The target is the protein component of ribonuclease P, the enzyme that trims precursor tRNAs, from Chloroflexota. The binder is a nanobody, and its site spans the end of a helix, neighbouring strands and several loops.

Target sequence: MQSRFRLSEDKRFAEIHREGLSVANRLLVVRVLQNGLSHNRYAFMVSKRLGNAVTRNKIRRRLREVVRNTRVTTGWDAVFIVRKGAEFADFTALRQSAQNVLDRANILDEHSEKETL

Starting nanobody: QVQLVETGGGLVQAGGSLRLSCATSGFSIRGRIMGWYRQAPGKERELVASITSGGSTDYADSVKGRFTISRDNAKNTISLEMNSLKPDDTAVYYCNIPGGYRLRELNWGQGTQVTVSS

Predicted structure:
């Protein structure tokens, strides 16, 4: 993920944790906070208890792919916290989980849900 | 259904005060920037105040120092305290989400009329 789309500031993580809207399902928690920018920024928190570095990086790559192909309304910071059990989920389950929490946070662009190939 | 209901307007003499309230339903205001707008007859709707989820505020120059925006995330409400009112503040006042695309079906409420007489 390009650096301008990454969350990296400790102060901002604390602010999102404190002031953001939190939505959870079985595999994921997402916390979302408006940023005032012309683009979205993402972080993917994968605990060491979910597996070794290879396993954790696989989860991060899959989530980055999901958000890259999901039309989120512009101007949001989103922190995904990966819950226990996600290390055994296939890509389809992870995508559906991510789209569910983003939809329930009311930040999905409805236009992308109607796109078909 | 997403709704915004503005209340607290009325007729007031110049120099007076009013407090507006906006009740929102169908979505959570937590995590969102919220704003108060006004529209005078024959003019375009303009943003007069905004507030972040964490409470940081910004104001149009014409109201700075006289208006105070606040929010209550638990009650899902936004307020605008208006002091030292002038005839030029006469308008219908609305709350909404400032900036670009947000919720597709988010519509303006009916607003609340503020009339400031000389």
């Amino acid at each position: 993920m390009q650096s301008r789309f990454r969350l990296s500031e400790d102060k901002r993580f604390a602010e999102i944790h404190r002031e953001g809207l939190s939505v959870a399902n079985r595999l994921l928690v997402v916390r979302v906070l408006q940023n005032g920018l012309s683009h979205n920024r993402y972080a993917f928190m994968v605990s060491k208890r979910l597996g070794n570095a290879v396993t954790r990086n696989k989860i991060r790559r899959r989530l980055r792919e999901v958000v890259r192909n999901t039309r989120v309304t512009t101007g949001w910071d989103a922190v995904f916290i990966v819950r226990k059990g996600a290390e055994f989920a296939d890509f389809t389950a992870l995508r559906q989980s991510a789209q569910n929490v983003l939809d329930r946070a009311n930040i999905l662009d409805e236009h992308s849900e109607k796109e078909t190939l | 259904q997403v709704q915004l209901v503005e209340t607290g307007g009325g007729l007031v003499q110049a120099g007076g005060s009013l407090r507006l309230s906006c009740a929102t339903s169908g979505f959570s205001i937590r995590g969102r920037i919220m704003g108060w707008y006004r529209q005078a007859p024959g003019k375009e709707r303009e943003l007069v105040a905004s507030i972040t989820s964490g409470g940081s505020t910004d104001y149009a120059d014409s109201v700075k120092g006289r208006f105070t925006i606040s929010r209550d995330n638990a009650k899902n409400t936004i307020s605008l305290e208006m002091n030292s009112l002038k005839p030029d503040d006469t308008a219908v006042y609305y709350c909404n989400i400032p900036g670009g695309y947000r919720l597709r079906e988010l519509n303006w409420g009916q607003g609340t009329q503020v009339t400031v007489s000389s």

Numbering runs sequentially along each chain, with no antibody scheme. All structures and binding outcomes here are computed predictions, not measurements.

At the start, CDR1 makes most of the contacts. Its Ser28 and Arg30 rest on target Leu21, the backbones of Gly31 and Ile33 hydrogen-bond to target Gln34, and Arg32 lies against target Trp76.

## Candidate 1

With Arg30→Leu and Leu103→Arg, the nanobody is predicted to bind about as strongly as before. Leu30 keeps the contacts with target Gly20 and Leu21, while Arg103 leaves target Asn106. The pose shifts: binder Tyr101 picks up that asparagine and Arg102 forms a salt bridge with target Asp103, but Arg104 loses target Glu110. Gains and losses may cancel, and the starting design stays.

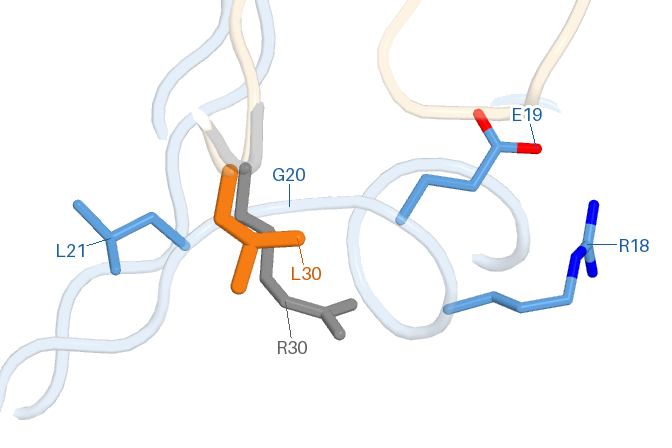
Arg30→Leu beside target Gly20 and Leu21, with the old side chain gray, the new one orange and target residues blue. Throughout, dashed lines are the polar contacts of just the one model drawn; only those that persist from model to model count as bonds in the text.

## Candidate 2

The Gly31→Gln, Leu103→Thr variant is modelled to associate far less readily than the starting design. Gly31 had paired backbone to backbone with target Gln34, and Leu103 had touched target Asn106. Now no reliable pose emerges. Such close pairing may leave no room for glutamine, though either mutation could be responsible.

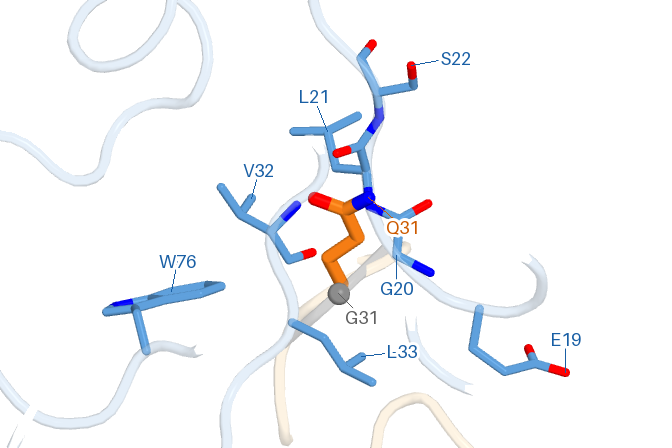
Gly31→Gln laid onto the earlier pose, near target Val32, Leu33 and Trp76.

## Candidate 3

Relative to the starting design, Arg32→Tyr with Tyr101→Gly weakens the predicted interaction. Arg32 had rested on target Trp76 and hydrogen-bonded to the backbone of target Asn106, while Tyr101 only grazed target Thr73. A rigid ring may not reproduce arginine's reach, but the variant's placement is too uncertain to tell.

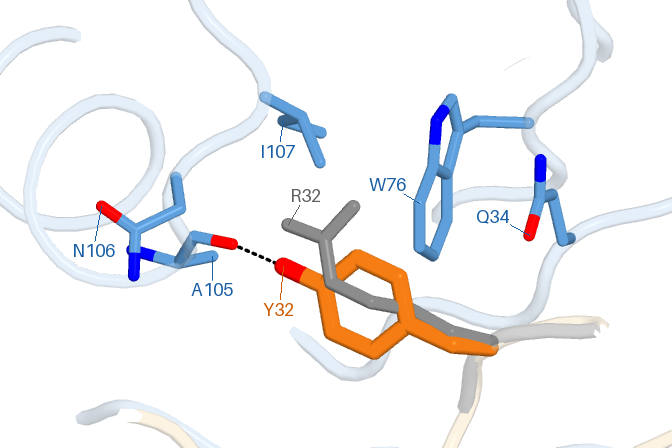
Arg32→Tyr near target Trp76 and Asn106.

## Candidate 4

With Arg104→Lys and Glu105→Gly, the binder is expected to bind more tightly. Arg104 had touched target Glu110 but sat near the like charge of target Lys114. Neither new residue makes a steady contact, and neither did Glu105. Less repulsion or a freer CDR3 might help, but the contacts don't settle it. Both mutations are carried forward.

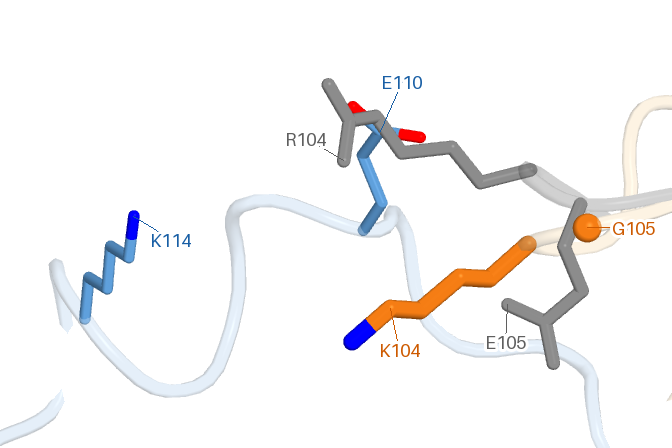
Arg104→Lys and Glu105→Gly with target Glu110 and Lys114.

## Candidate 5

Adding Gly31→Glu and Tyr101→Trp to the best design so far greatly loosens its predicted grip. Gly31 had bonded to target Gln34 and Tyr101 had leaned on target Thr73, but the variant finds no convincing placement. Both mutations add bulk, so crowding at either position is plausible.

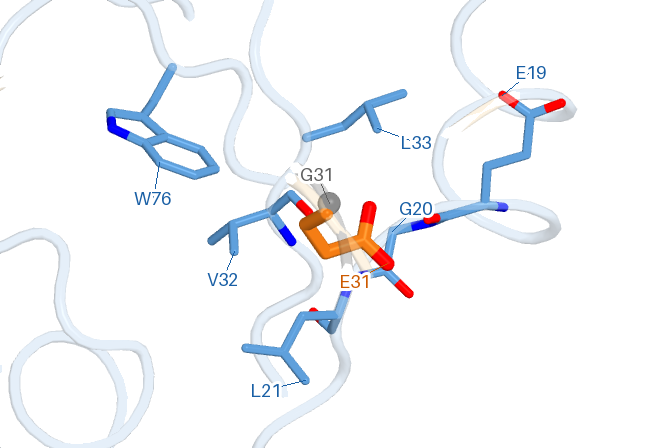
Gly31→Glu laid onto the earlier pose, near target Glu19, Val32 and Trp76.

## Candidate 6

If the binder takes Ile33→Phe and Gly54→Pro, it is predicted to bind more strongly. Phe33 keeps the backbone hydrogen bond to target Gln34 and lies against both that residue and target Gly36. In CDR2, Gly54 only brushed target Glu19, whereas proline sits against target Glu15, Glu19 and Leu33. Both probably fill space at the interface, and proline may also stiffen its loop. The pair is kept.

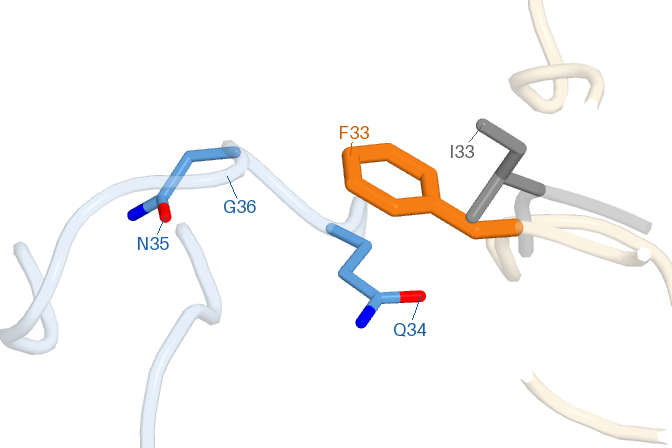
Ile33→Phe beside target Gln34, Asn35 and Gly36.

## Candidate 7

The Gly31→Thr, Lys104→Leu variant is computed to associate far less readily than the best design so far. Gly31 had paired with target Gln34 and Lys104 had come to rest on target Glu110, but no dependable pose remains. Even a small branched side chain may be too much at position 31, though the lost charge could also matter.

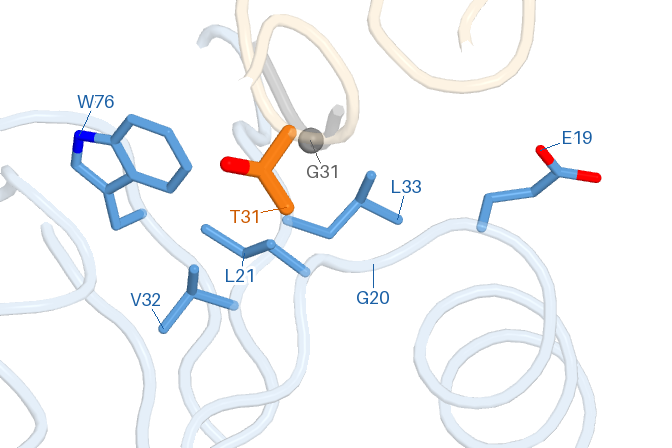
Gly31→Thr overlaid on the earlier pose, near target Gly20, Leu21 and Val32.

## Candidate 8

Compared with the best design so far, Gly31→Leu with Lys104→Arg makes the predicted interaction much weaker. The same contacts with target Gln34 and Glu110 are at stake, and again the pose is unresolved. Arginine preserves the charge, so suspicion falls on losing Gly31, the common feature of every large drop up to here.

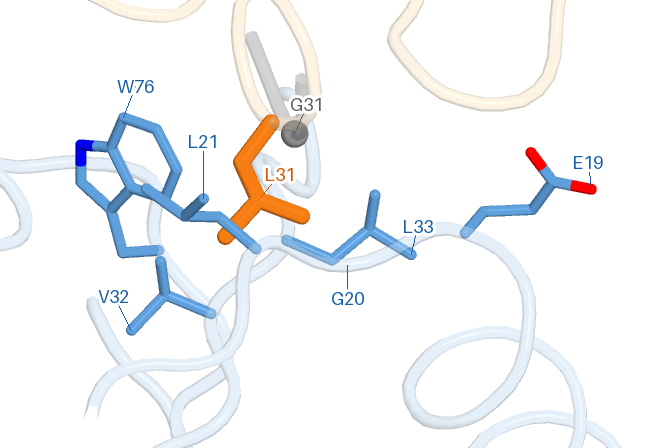
Gly31→Leu overlaid on the earlier pose, near target Val32, Leu33 and Trp76.

## Candidate 9

With Phe33→Ser and Lys104→Tyr, the binder is expected to bind less tightly. Ser33 keeps the backbone bond to target Gln34 and adds a side-chain bond, but gives up the ring's packing there and on target Gly36. Binder Pro54 also loses target Glu15, while Tyr104 still touches target Glu110. The new hydrogen bond apparently doesn't make up for the lost surface or charge.

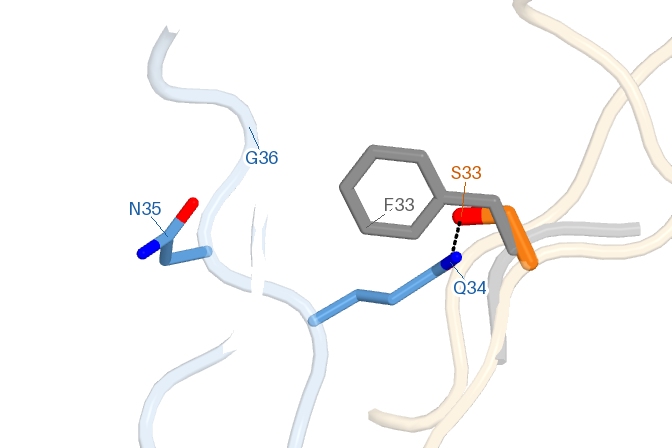
Phe33→Ser beside target Gln34 and Gly36.

## Candidate 10

Grafting Gly100→Pro and Lys104→Arg onto the best design so far improves its predicted grip. Arg104 stays against target Glu110 and adds a salt bridge to target Asp103. Pro100 makes no steady contact, but its neighbour Tyr101 gains hydrogen bonds to the backbone of target Gly36 and Leu37. Proline may hold CDR3 in a useful shape, though the credit can't be divided. Both mutations are carried forward.

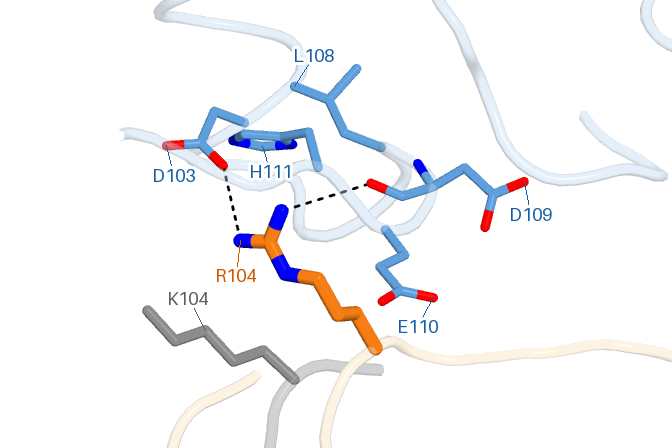
Lys104→Arg with target Asp103 and Glu110.

## Candidate 11

Given Phe27→Ile and Leu103→Val, the binder is predicted to bind less strongly. Both original residues lay against target Asn106. Ile27 still does, but the shorter Val103 hardly reaches it, and binder Tyr101 loses its contacts with target Gln34 and Gly36. The larger side chains may help support CDR3.

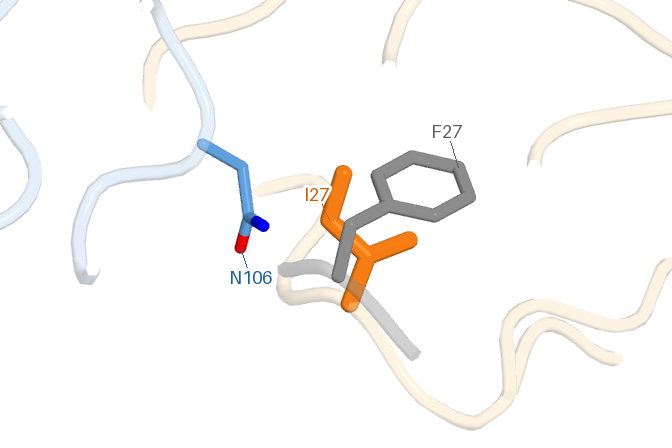
Phe27→Ile beside target Asn106.

## Candidate 12

The Pro54→Lys, Leu103→Ser variant is modelled to associate far less readily than the best design so far. Pro54 had sat on target Glu19 and Leu103 on target Asn106, and the variant cannot be placed reliably. Lysine looks attractive beside a glutamate, but losing proline's rigidity or leucine's packing may outweigh any charge pairing.

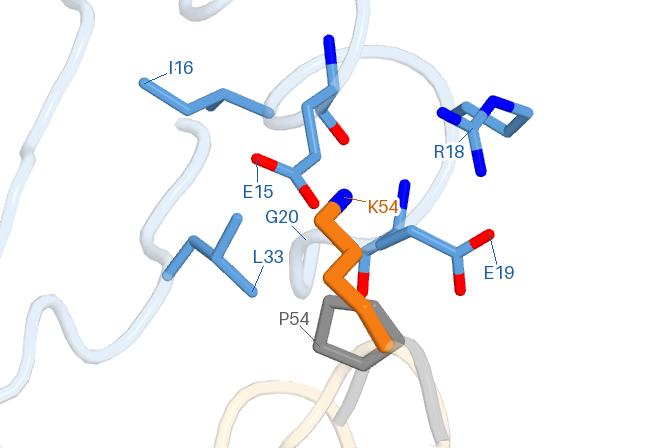
Pro54→Lys laid onto the earlier pose, near target Glu15, Glu19 and Leu33.

## Candidate 13

Relative to the best design so far, Arg30→Val with Arg104→Lys weakens the predicted interaction. Arg30 had been hydrogen-bonding to the backbone of target Arg18 and Gly20. Valine's side chain can't do that, and it touches only target Leu21. Lys104 loses the salt bridge to target Asp103, and binder Tyr101 loses its bonds to the target backbone. Either arginine could account for the drop.

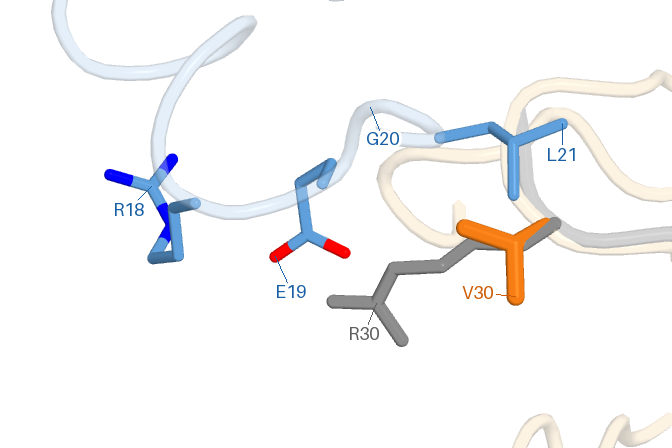
Arg30→Val beside target Arg18 through Leu21.

## Candidate 14

With Tyr101→Trp and Arg102→Asn, the binder is expected to bind far less tightly. Tyr101 had nestled among target Gln34, Gly36, Thr74 and Gly75, whereas Arg102 only skimmed target Thr73. No trustworthy pose results. Tryptophan is the likelier cause, since it is bulkier and lacks the hydroxyl.

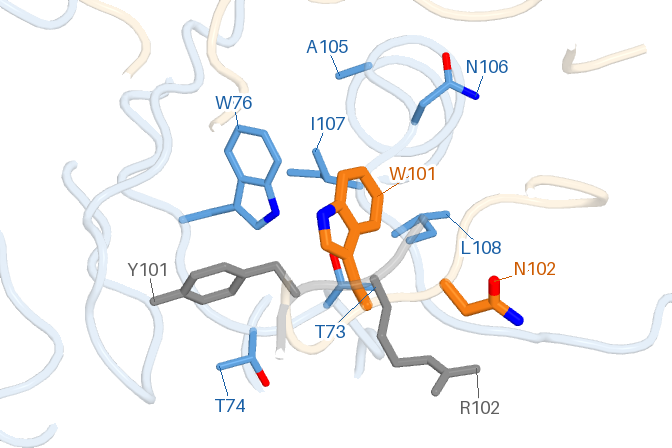
Tyr101→Trp and Arg102→Asn overlaid on the earlier pose, near target Thr73, Thr74 and Asn106.

## Candidate 15

Putting Arg30→Ser and Phe33→Leu into the best design so far sharply loosens its predicted grip. Serine is probably too short for arginine's bonds to target Arg18 and Gly20, and leucine lacks the flat face that covered target Gln34 and Gly36. With no clear pose for the variant, this remains inference.

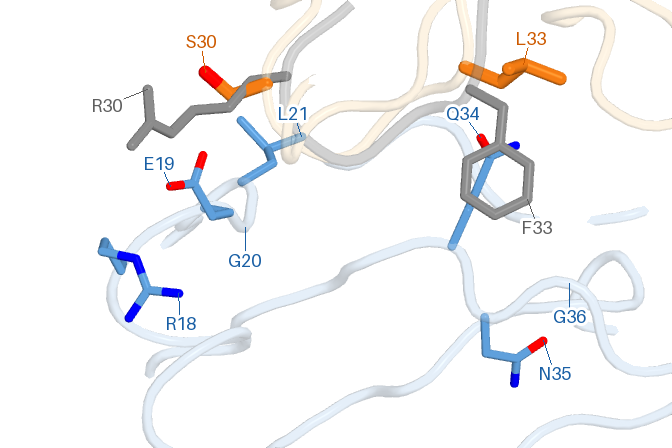
Arg30→Ser and Phe33→Leu with target Arg18 through Leu21 and Gln34 through Gly36.

## Candidate 16

If the binder carries Ser28→Pro and Phe33→Ile, it is predicted to bind far less strongly. Pro28 still touches target Leu21, and Ile33 keeps target Gln34 but loses target Gly36. Binder Arg30 also loses its bonds to the target backbone, so proline may be distorting CDR1. These changes only partly explain so large a drop.

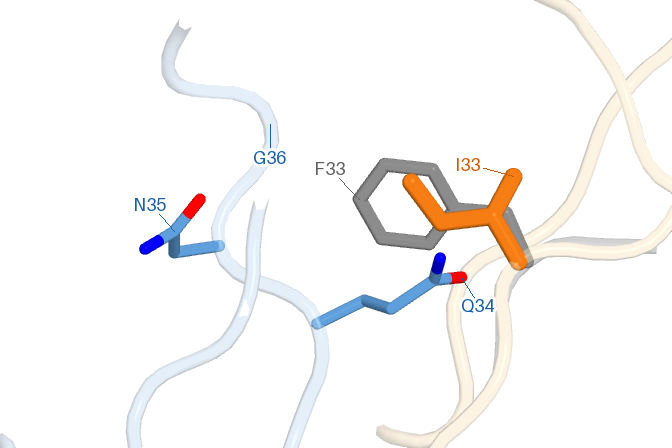
Phe33→Ile beside target Gln34, Asn35 and Gly36.

## Candidate 17

The Tyr101→Phe, Arg104→Lys variant is computed to associate less readily than the best design so far. Lacking the hydroxyl, Phe101 loses the bonds to target Gly36 and Leu37 and touches only target Thr74. Lys104 gives up the bridge to target Asp103, and binder Arg30 loses its bond to target Gly20. Both mutations look conservative, yet each appears to remove a polar anchor.

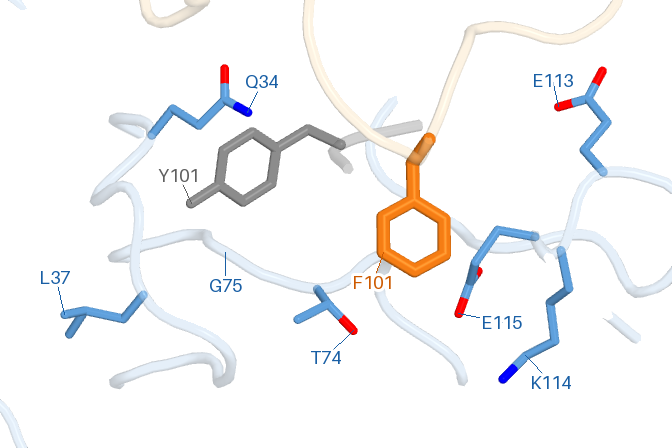
Tyr101→Phe among target Gln34, Leu37, Thr74 and Gly75.

## What this target wants

The best design overall is candidate 10, which has a confidently modelled interface and is predicted to bind far better than the start. It carries Ile33→Phe, Gly54→Pro, Gly100→Pro and Glu105→Gly, with position 104 back at arginine.

Final nanobody: QVQLVETGGGLVQAGGSLRLSCATSGFSIRGRFMGWYRQAPGKERELVASITSPGSTDYADSVKGRFTISRDNAKNTISLEMNSLKPDDTAVYYCNIPGPYRLRGLNWGQGTQVTVSS

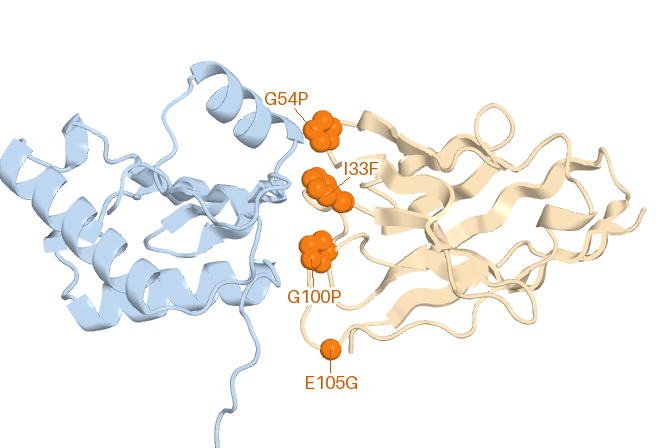
The whole final complex, with the target pale blue, the binder pale orange and side chains that differ from the start as orange spheres.

Mutations always came in pairs, so preferences at single positions are inferences. In CDR1, the predictions favor glycine at 31 for backbone pairing with target Gln34, and a flat aromatic ring at 33 over target Gln34 and Gly36. They also favor long hydrogen-bond donors at 30 and 32, where arginines reach the target backbone, although leucine at 30 was tolerated in an early, shifted pose.

In CDR2, they favor Ser53 and Pro54 against target Glu19. In CDR3, they favor Pro100 next to Tyr101, whose hydroxyl suits the backbone of target Gly36 and Leu37. Leu103, along with Phe27 from CDR1, supplies hydrophobic bulk at target Asn106. Position 104 depends on context: arginine is dispensable in the starting loop, but bridges to target Asp103 in the final one.

The predictions argue against any side chain at binder position 31, tryptophan or phenylalanine at 101, smaller residues at 33 or 103, and probably proline at 28.